# A nanobody against a HigA family antidote protein

The starting design is a nanobody that sits against helices and adjoining loops of a bacterial addiction module antidote protein of the HigA family.

Target sequence: MPRLRTHPGEVLAEEFMKPLELSARALGEALGVPGNRLTDIIRQRRDVSADTAIRLGRYFGTDPRFWLNLQAAYDLSQAENAHDYSVLPTRDNRAA

Starting design: EVQLVESGGGLVQPGGSLRLSCAASGFALSNALSAWYRQAPGKGRELVAGIIRVDNTRYADSVKGRFTISRDNAKNTLYLQMNSLRPEDTAVYYCAALDINDETPILTAHWGQGTLVTVSS

Here is the predicted structure of the unmutated complex.
């Protein structure tokens, strides 16, 4: 059974915002984004875009790829839970 | 090996000052979110102060104006300057850091063993 990965919004809320007592409103103001962008991400209704990842990276001092990699891992886990890809043939991964 | 080692706790009279230090090894505090927490007997652990970047700090309301968090990246050390201490500040103070691996996107929380601060009248 494929492992379900954590949505980036949950990581943002639980690992960054809650420990620092940082509200979505305060963070949205600091990032210069509409208030509903962060609340939608935290509620797992919206993906983290490259724009949001860059803004989060500048605010928290992280590489923006941290957020994009979380999003990619989540997206892959959702796809694998919805479909059985093991029926597809695999290819040799040697370089051409 | 990763370690956070607190020091600087002790017994102090109300109105006094202490400076806590937290020396980190095995990772760079400049790449981490770091904070001081405290736990009084019979209570949960609570945020005292956090530092996101050198110029981006947050404080619990109960300590604003009295405590100052800072970080020296060259010494890989987090500090908490505590002024105008009160008996309700009595607690074990913990250093914590959220260490981030951007490539694997792994978050690892590191905690020190704590240093006791006693403010007694």

Numbering is sequential along each chain, with no antibody scheme. Of the binder's three recognition loops, CDR1 touches target Phe16, CDR2 lies around target Leu20, Tyr59 and Phe60, and CDR3 covers a patch including target Glu15, Phe16 and Phe66. The framework meets target Pro19 through Glu21.

All structures and outcomes here are computed rather than measured. Each round makes a swap in the best design so far and is judged against that design.

## Around target Tyr59 and Glu15

Round 1. Binder Asn56 hydrogen bonds to target Tyr59. Would swapping Asn56 to Phe give a better binder?

Result: No, a far worse one is predicted. The variant has no reliable modelled placement. Phenylalanine cannot keep the hydrogen bond, which may contribute.

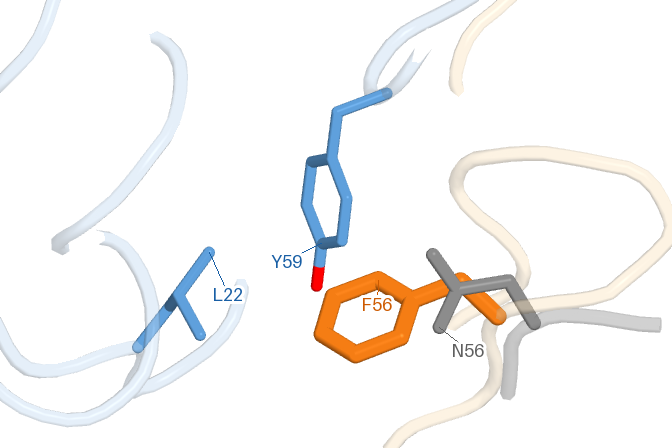
Asn56 to Phe, overlaid on the earlier pose, with the old side chain gray, the new one orange, and target Leu22 and Tyr59 blue. In every panel, a dashed line is a polar contact in that particular model; the discussion ignores those that don't recur across predictions.

Round 2. Binder Ala109, in CDR3, has no consistent contact with the target. How does Ala109 to Arg affect binding?

Result: Positively, the prediction says, and the swap is kept. Arginine forms a salt bridge with target Glu15, hydrogen bonds to its backbone and rests against Pro19. Its length probably brings within reach an acidic partner that alanine misses.

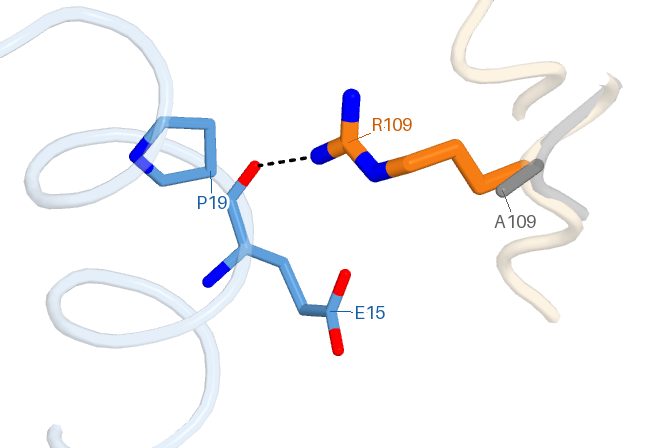
Ala109 to Arg, with target Glu15 and Pro19.

## Along CDR3

Round 3. Binder Leu107 nestles against target Glu15, Phe16 and Phe66. Does Leu107 to Asn leave the target bound more firmly?

Result: No, far less firmly, as computed. No dependable pose emerges, but a small polar amide is probably a poor partner for those aromatic rings.

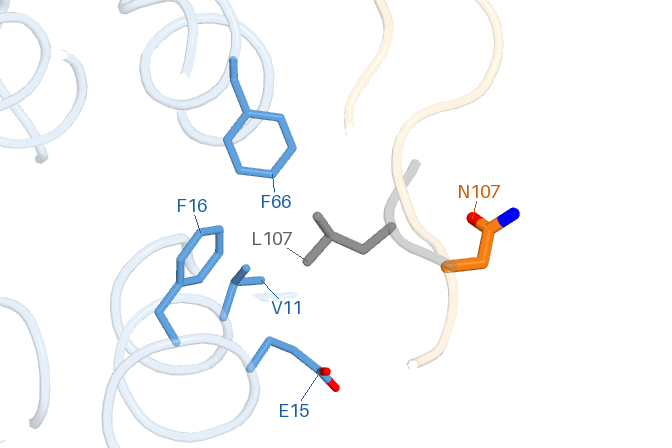
Leu107 to Asn, overlaid on the earlier pose, with target Val11, Glu15, Phe16 and Phe66.

Round 4. Binder Glu103 only grazes target Asn69. Is binding diminished by Glu103 to Ser?

Result: No, predicted binding is about the same, and Glu103 stays. Serine makes no lasting contact, while binder Asp102 gains a hydrogen bond to the backbone of target Asp63. The side chain at 103 seems to contribute little.

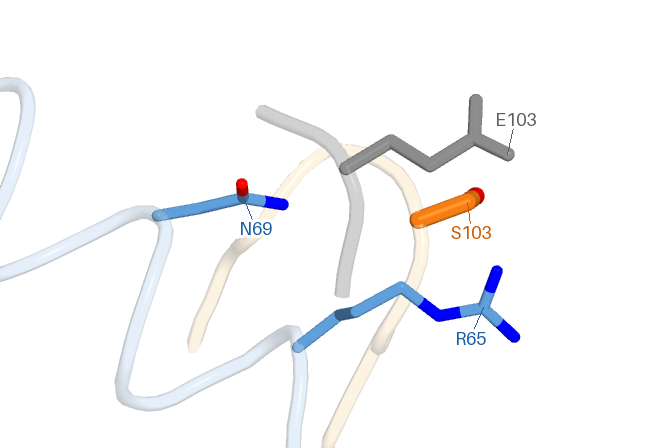
Glu103 to Ser, with target Arg65 and Asn69.

Round 5. Binder Arg109 pairs with target Glu15 and touches Pro19. After Arg109 to Pro, does the nanobody bind more or less avidly?

Result: Far less avidly, by prediction, and its placement becomes uncertain. Proline cannot form the salt bridge, and its ring may also distort the loop's backbone.

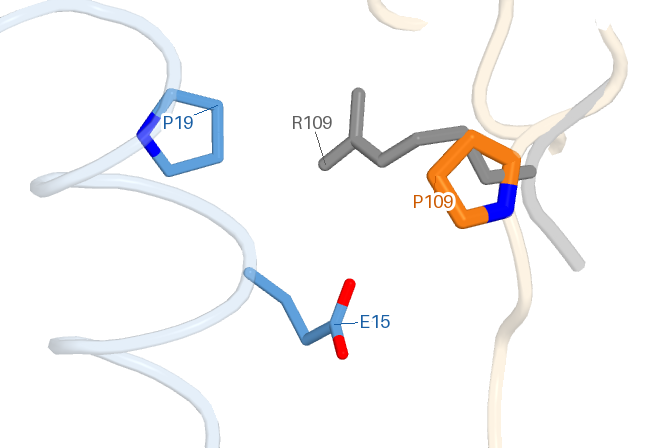
Arg109 to Pro, overlaid on the earlier pose, with target Glu15 and Pro19.

Round 6. Binder Arg109 still holds target Glu15 and Pro19. Would Arg109 to Asn make a better binder?

Result: No, a worse one is expected. Asparagine finds no stable partner, probably because it is short and uncharged.

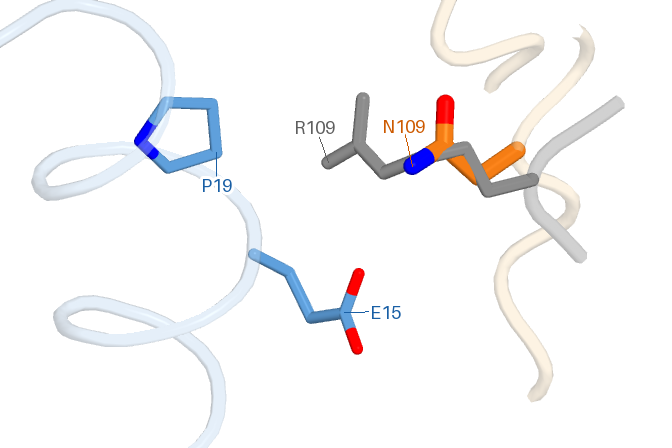
Arg109 to Asn, with target Glu15 and Pro19.

Round 7. Binder Leu107 lies against target Glu15, Phe16 and Phe66. What is the impact of Leu107 to Lys?

Result: Negative for predicted binding. Lysine makes no steady contact, even with Glu15. Binder Asp102 and Pro105 also leave target Phe66, and Asp102 loses a backbone hydrogen bond to target Asn69. As with asparagine, a polar group seems unsuited to this hydrophobic spot.

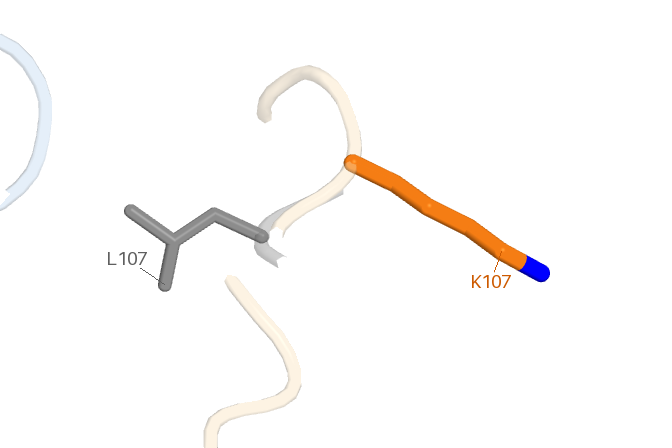
Leu107 to Lys, with the old binder overlaid on the new pose and no target residue close enough to draw.

Round 8. Binder Asp102 touches target Phe66 and the like-charged Asp63, and its backbone bonds to Asn69. Does Asp102 to Met hold the target more firmly?

Result: No, about as firmly in the model, so Asp102 stays. Methionine lies against target Thr62 and Asp63 and keeps the backbone bond. Relief from charge repulsion may be offset by losing Phe66.

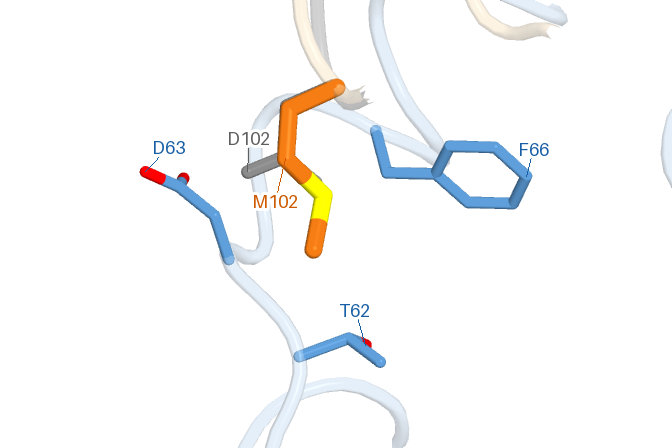
Asp102 to Met, with target Thr62, Asp63 and Phe66.

## Around target Pro19 and Leu20

Round 9. Binder Arg58, in CDR2, hydrogen bonds to the backbone of target Leu20 and Glu21 and leans on Leu22. Does Arg58 to Ser diminish binding?

Result: Yes, predicted binding is greatly diminished. No trustworthy pose is found, though serine is plausibly too short to reach those partners.

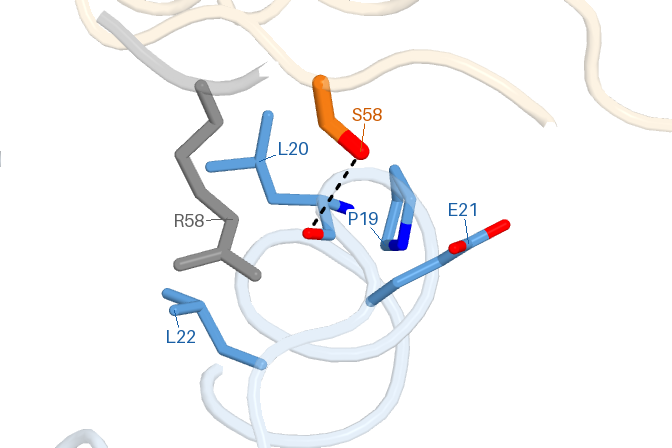
Arg58 to Ser, with target Pro19, Leu20, Glu21 and Leu22.

Round 10. Binder Arg109 engages both the side chain and backbone of target Glu15, along with Pro19. After Arg109 to Lys, is binding more or less avid?

Result: Far less avid, as modelled. Lysine merely brushes Pro19 and misses Glu15. Elsewhere, binder Arg53 moves a hydrogen bond from the backbone of target Arg58 to that of Gly61 and stops packing against Tyr59. Positive charge alone seems insufficient, and arginine's broad, hydrogen-bonding guanidinium group probably matters. The contacts do not clearly explain why lysine costs more than asparagine.

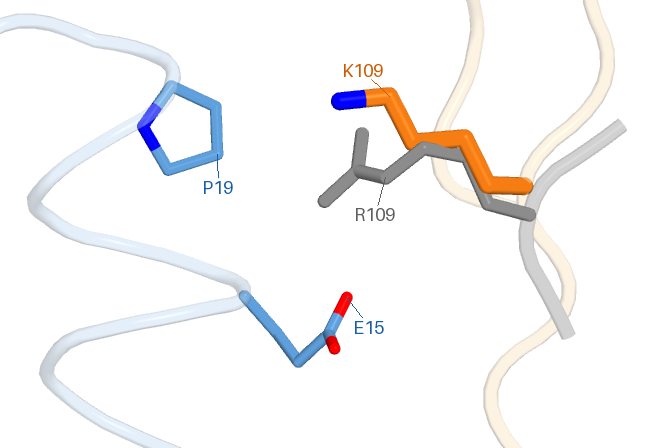
Arg109 to Lys, with target Glu15 and Pro19.

Round 11. Binder Leu33, in CDR1, now touches target Phe16 and Phe60. Would Leu33 to Ile yield a better binder?

Result: Yes, a better one is predicted, and the swap carries forward. Isoleucine keeps both rings and adds target Leu20, so its earlier branching may fit this hydrophobic cluster better. Among other shifts, binder Asp102 trades its bond to target Asn69 for one to the Asp63 backbone.

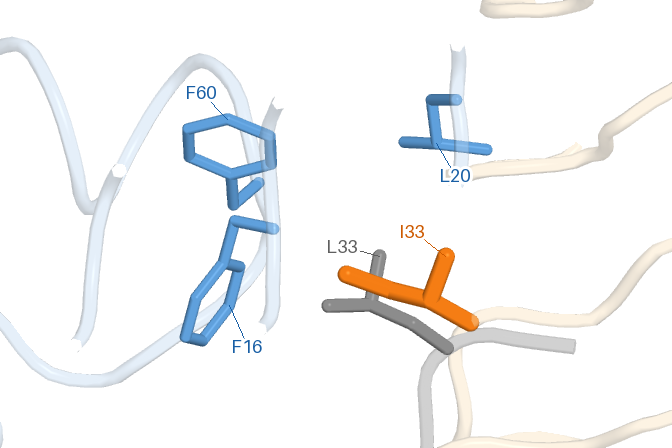
Leu33 to Ile, with target Phe16, Leu20 and Phe60.

## Along CDR2

Round 12. Binder Asn56 rests on target Tyr59 and hydrogen bonds to its backbone. How does Asn56 to Tyr affect binding?

Result: Negatively, by prediction. Tyrosine still touches Tyr59 but loses the bond. Together with phenylalanine's result, this suggests that a compact polar group suits the site better than a ring.

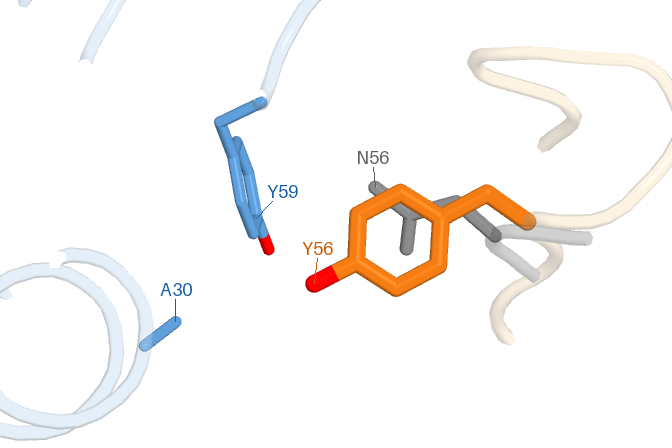
Asn56 to Tyr, with target Ala30 and Tyr59.

Round 13. Binder Ile52 sits against target Leu20, Tyr59 and Phe60. Does Ile52 to Thr leave the target more firmly bound?

Result: Yes, far more firmly, as computed, and the swap is kept. Threonine retains both rings and hydrogen bonds to the Tyr59 backbone. Binder Arg53 shifts its bonds from the backbone of target Arg58 and Tyr59 to that of Phe60 and Gly61, and binder Val54 meets Gly61. Neither Thr52 nor Ile33 now touches target Leu20. The smaller, polar side chain probably lets CDR2 settle along the target's backbone.

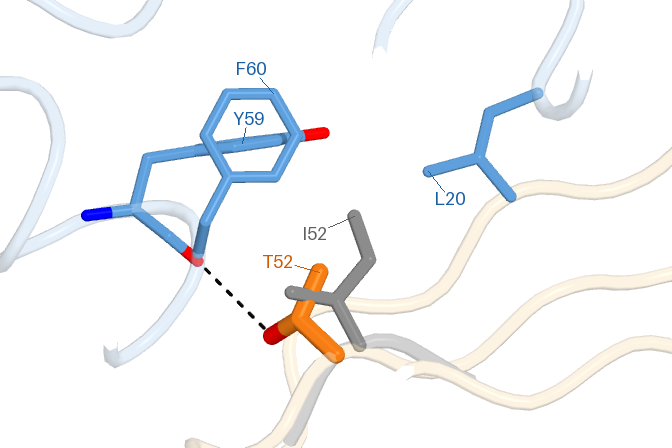
Ile52 to Thr, with target Leu20, Tyr59 and Phe60.

Round 14. Binder Arg53 bonds to the backbone of target Phe60 and Gly61 and lies against Gly61. Is binding diminished by Arg53 to Tyr?

Result: Yes, sharply, in the prediction. Tyrosine spreads over target Phe60, Gly61 and Thr62, bonding to the backbone of the latter two. The backbone pairing with Phe60 disappears, binder Thr52 stops packing against target Tyr59, and binder Asp102 nears the like charge of target Asp63. These costs may outweigh the added contacts.

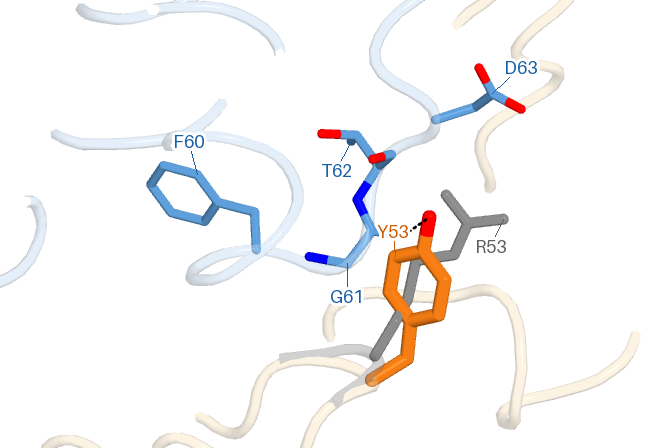
Arg53 to Tyr, with target Phe60, Gly61, Thr62 and Asp63.

Round 15. Binder Arg58 still bonds to the backbone of target Leu20 and Glu21 and touches Leu22. After Arg58 to Glu, does the nanobody bind more or less avidly?

Result: Apparently neither; predicted binding looks unchanged, and Arg58 stays. Glutamate keeps the Leu22 contact and bonds to target Tyr59 instead. Given serine's result, reach and hydrogen bonding seem to matter more than charge.

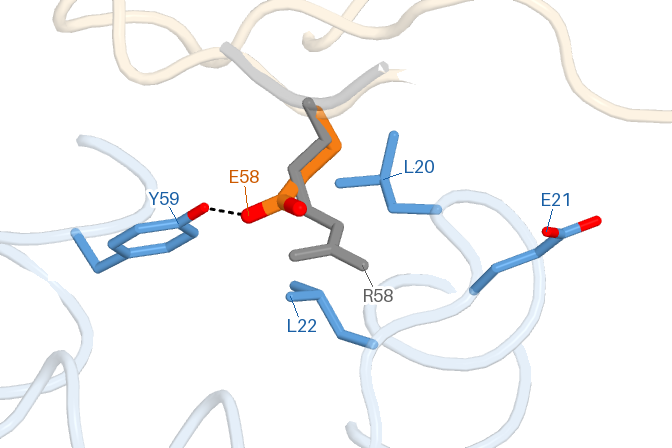
Arg58 to Glu, with target Leu20, Glu21, Leu22 and Tyr59.

## CDR3 against target Glu15 and Asp63

Round 16. Binder Leu98 rests against target Glu15 and Phe16. Would Leu98 to Arg give a better binder?

Result: No, a worse one is predicted. The new arginine leaves Phe16, pairs with the charge and backbone of Glu15, and touches target Pro19. Binder Arg109 loses its hold on that backbone and on Pro19, and binder Leu107 loses target Phe66. The arginines appear to compete for one site at the expense of hydrophobic packing.

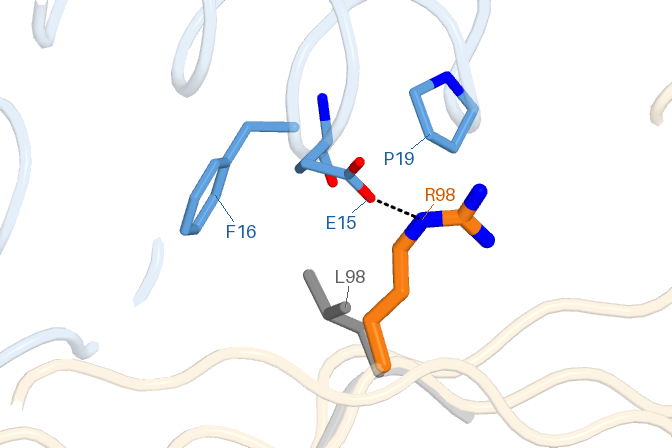
Leu98 to Arg, with target Glu15, Phe16 and Pro19.

Round 17. Binder Asp102 touches target Asp63 and hydrogen bonds to its backbone. What impact does Asp102 to Leu have on binding?

Result: A negative one, as computed. Leucine touches target Asp63, Arg65 and Phe66, but the hydrogen bond goes and binder Ile100 loses target Thr62. Methionine may have been tolerated because it is more flexible, or because that earlier design lacked this bond.

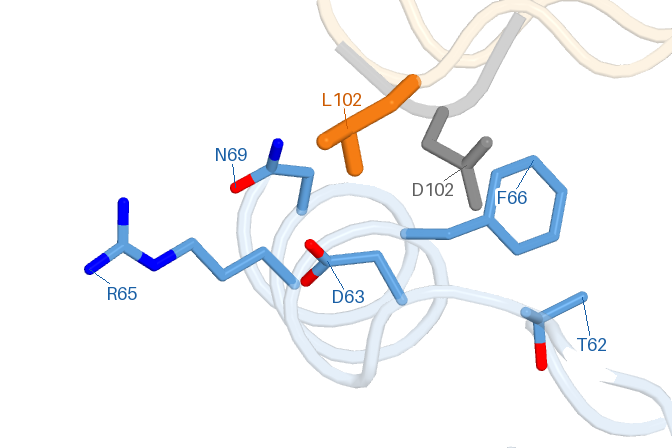
Asp102 to Leu, with target Thr62, Asp63, Arg65, Phe66 and Asn69.

## The whole interface

The best design overall combines Leu33 to Ile, Ile52 to Thr and Ala109 to Arg. It is predicted to bind far better than the start, with a confidently modelled interface.

Final design: EVQLVESGGGLVQPGGSLRLSCAASGFALSNAISAWYRQAPGKGRELVAGITRVDNTRYADSVKGRFTISRDNAKNTLYLQMNSLRPEDTAVYYCAALDINDETPILTRHWGQGTLVTVSS

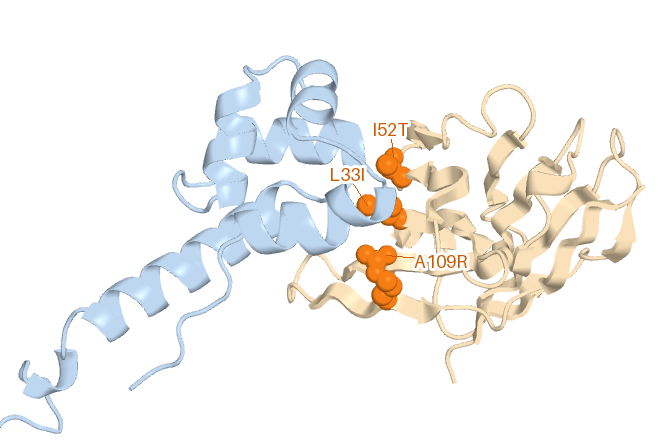
The final complex, with the target pale blue, the binder pale orange and side chains that differ from the start as orange spheres.

The predictions favor hydrophobic side chains over target Phe16, Phe60 and Phe66: isoleucine at binder position 33 and leucine at 98 and 107. Binder Ile100 and Pro105 also cover this surface, though neither is varied. At target Glu15, they favor a single arginine, supplied from position 109.

In CDR2, they favor hydrogen bonds to the target's backbone, from a small Thr52, from Arg53 and from a compact Asn56. Binder position 58 appears to need a long polar side chain of either charge, while 103 tolerates serine.

The predictions argue against aromatic rings at binder positions 53 and 56, serine at 58, a competing arginine at 98, leucine at 102, polar groups at 107, and replacing Arg109, even with lysine.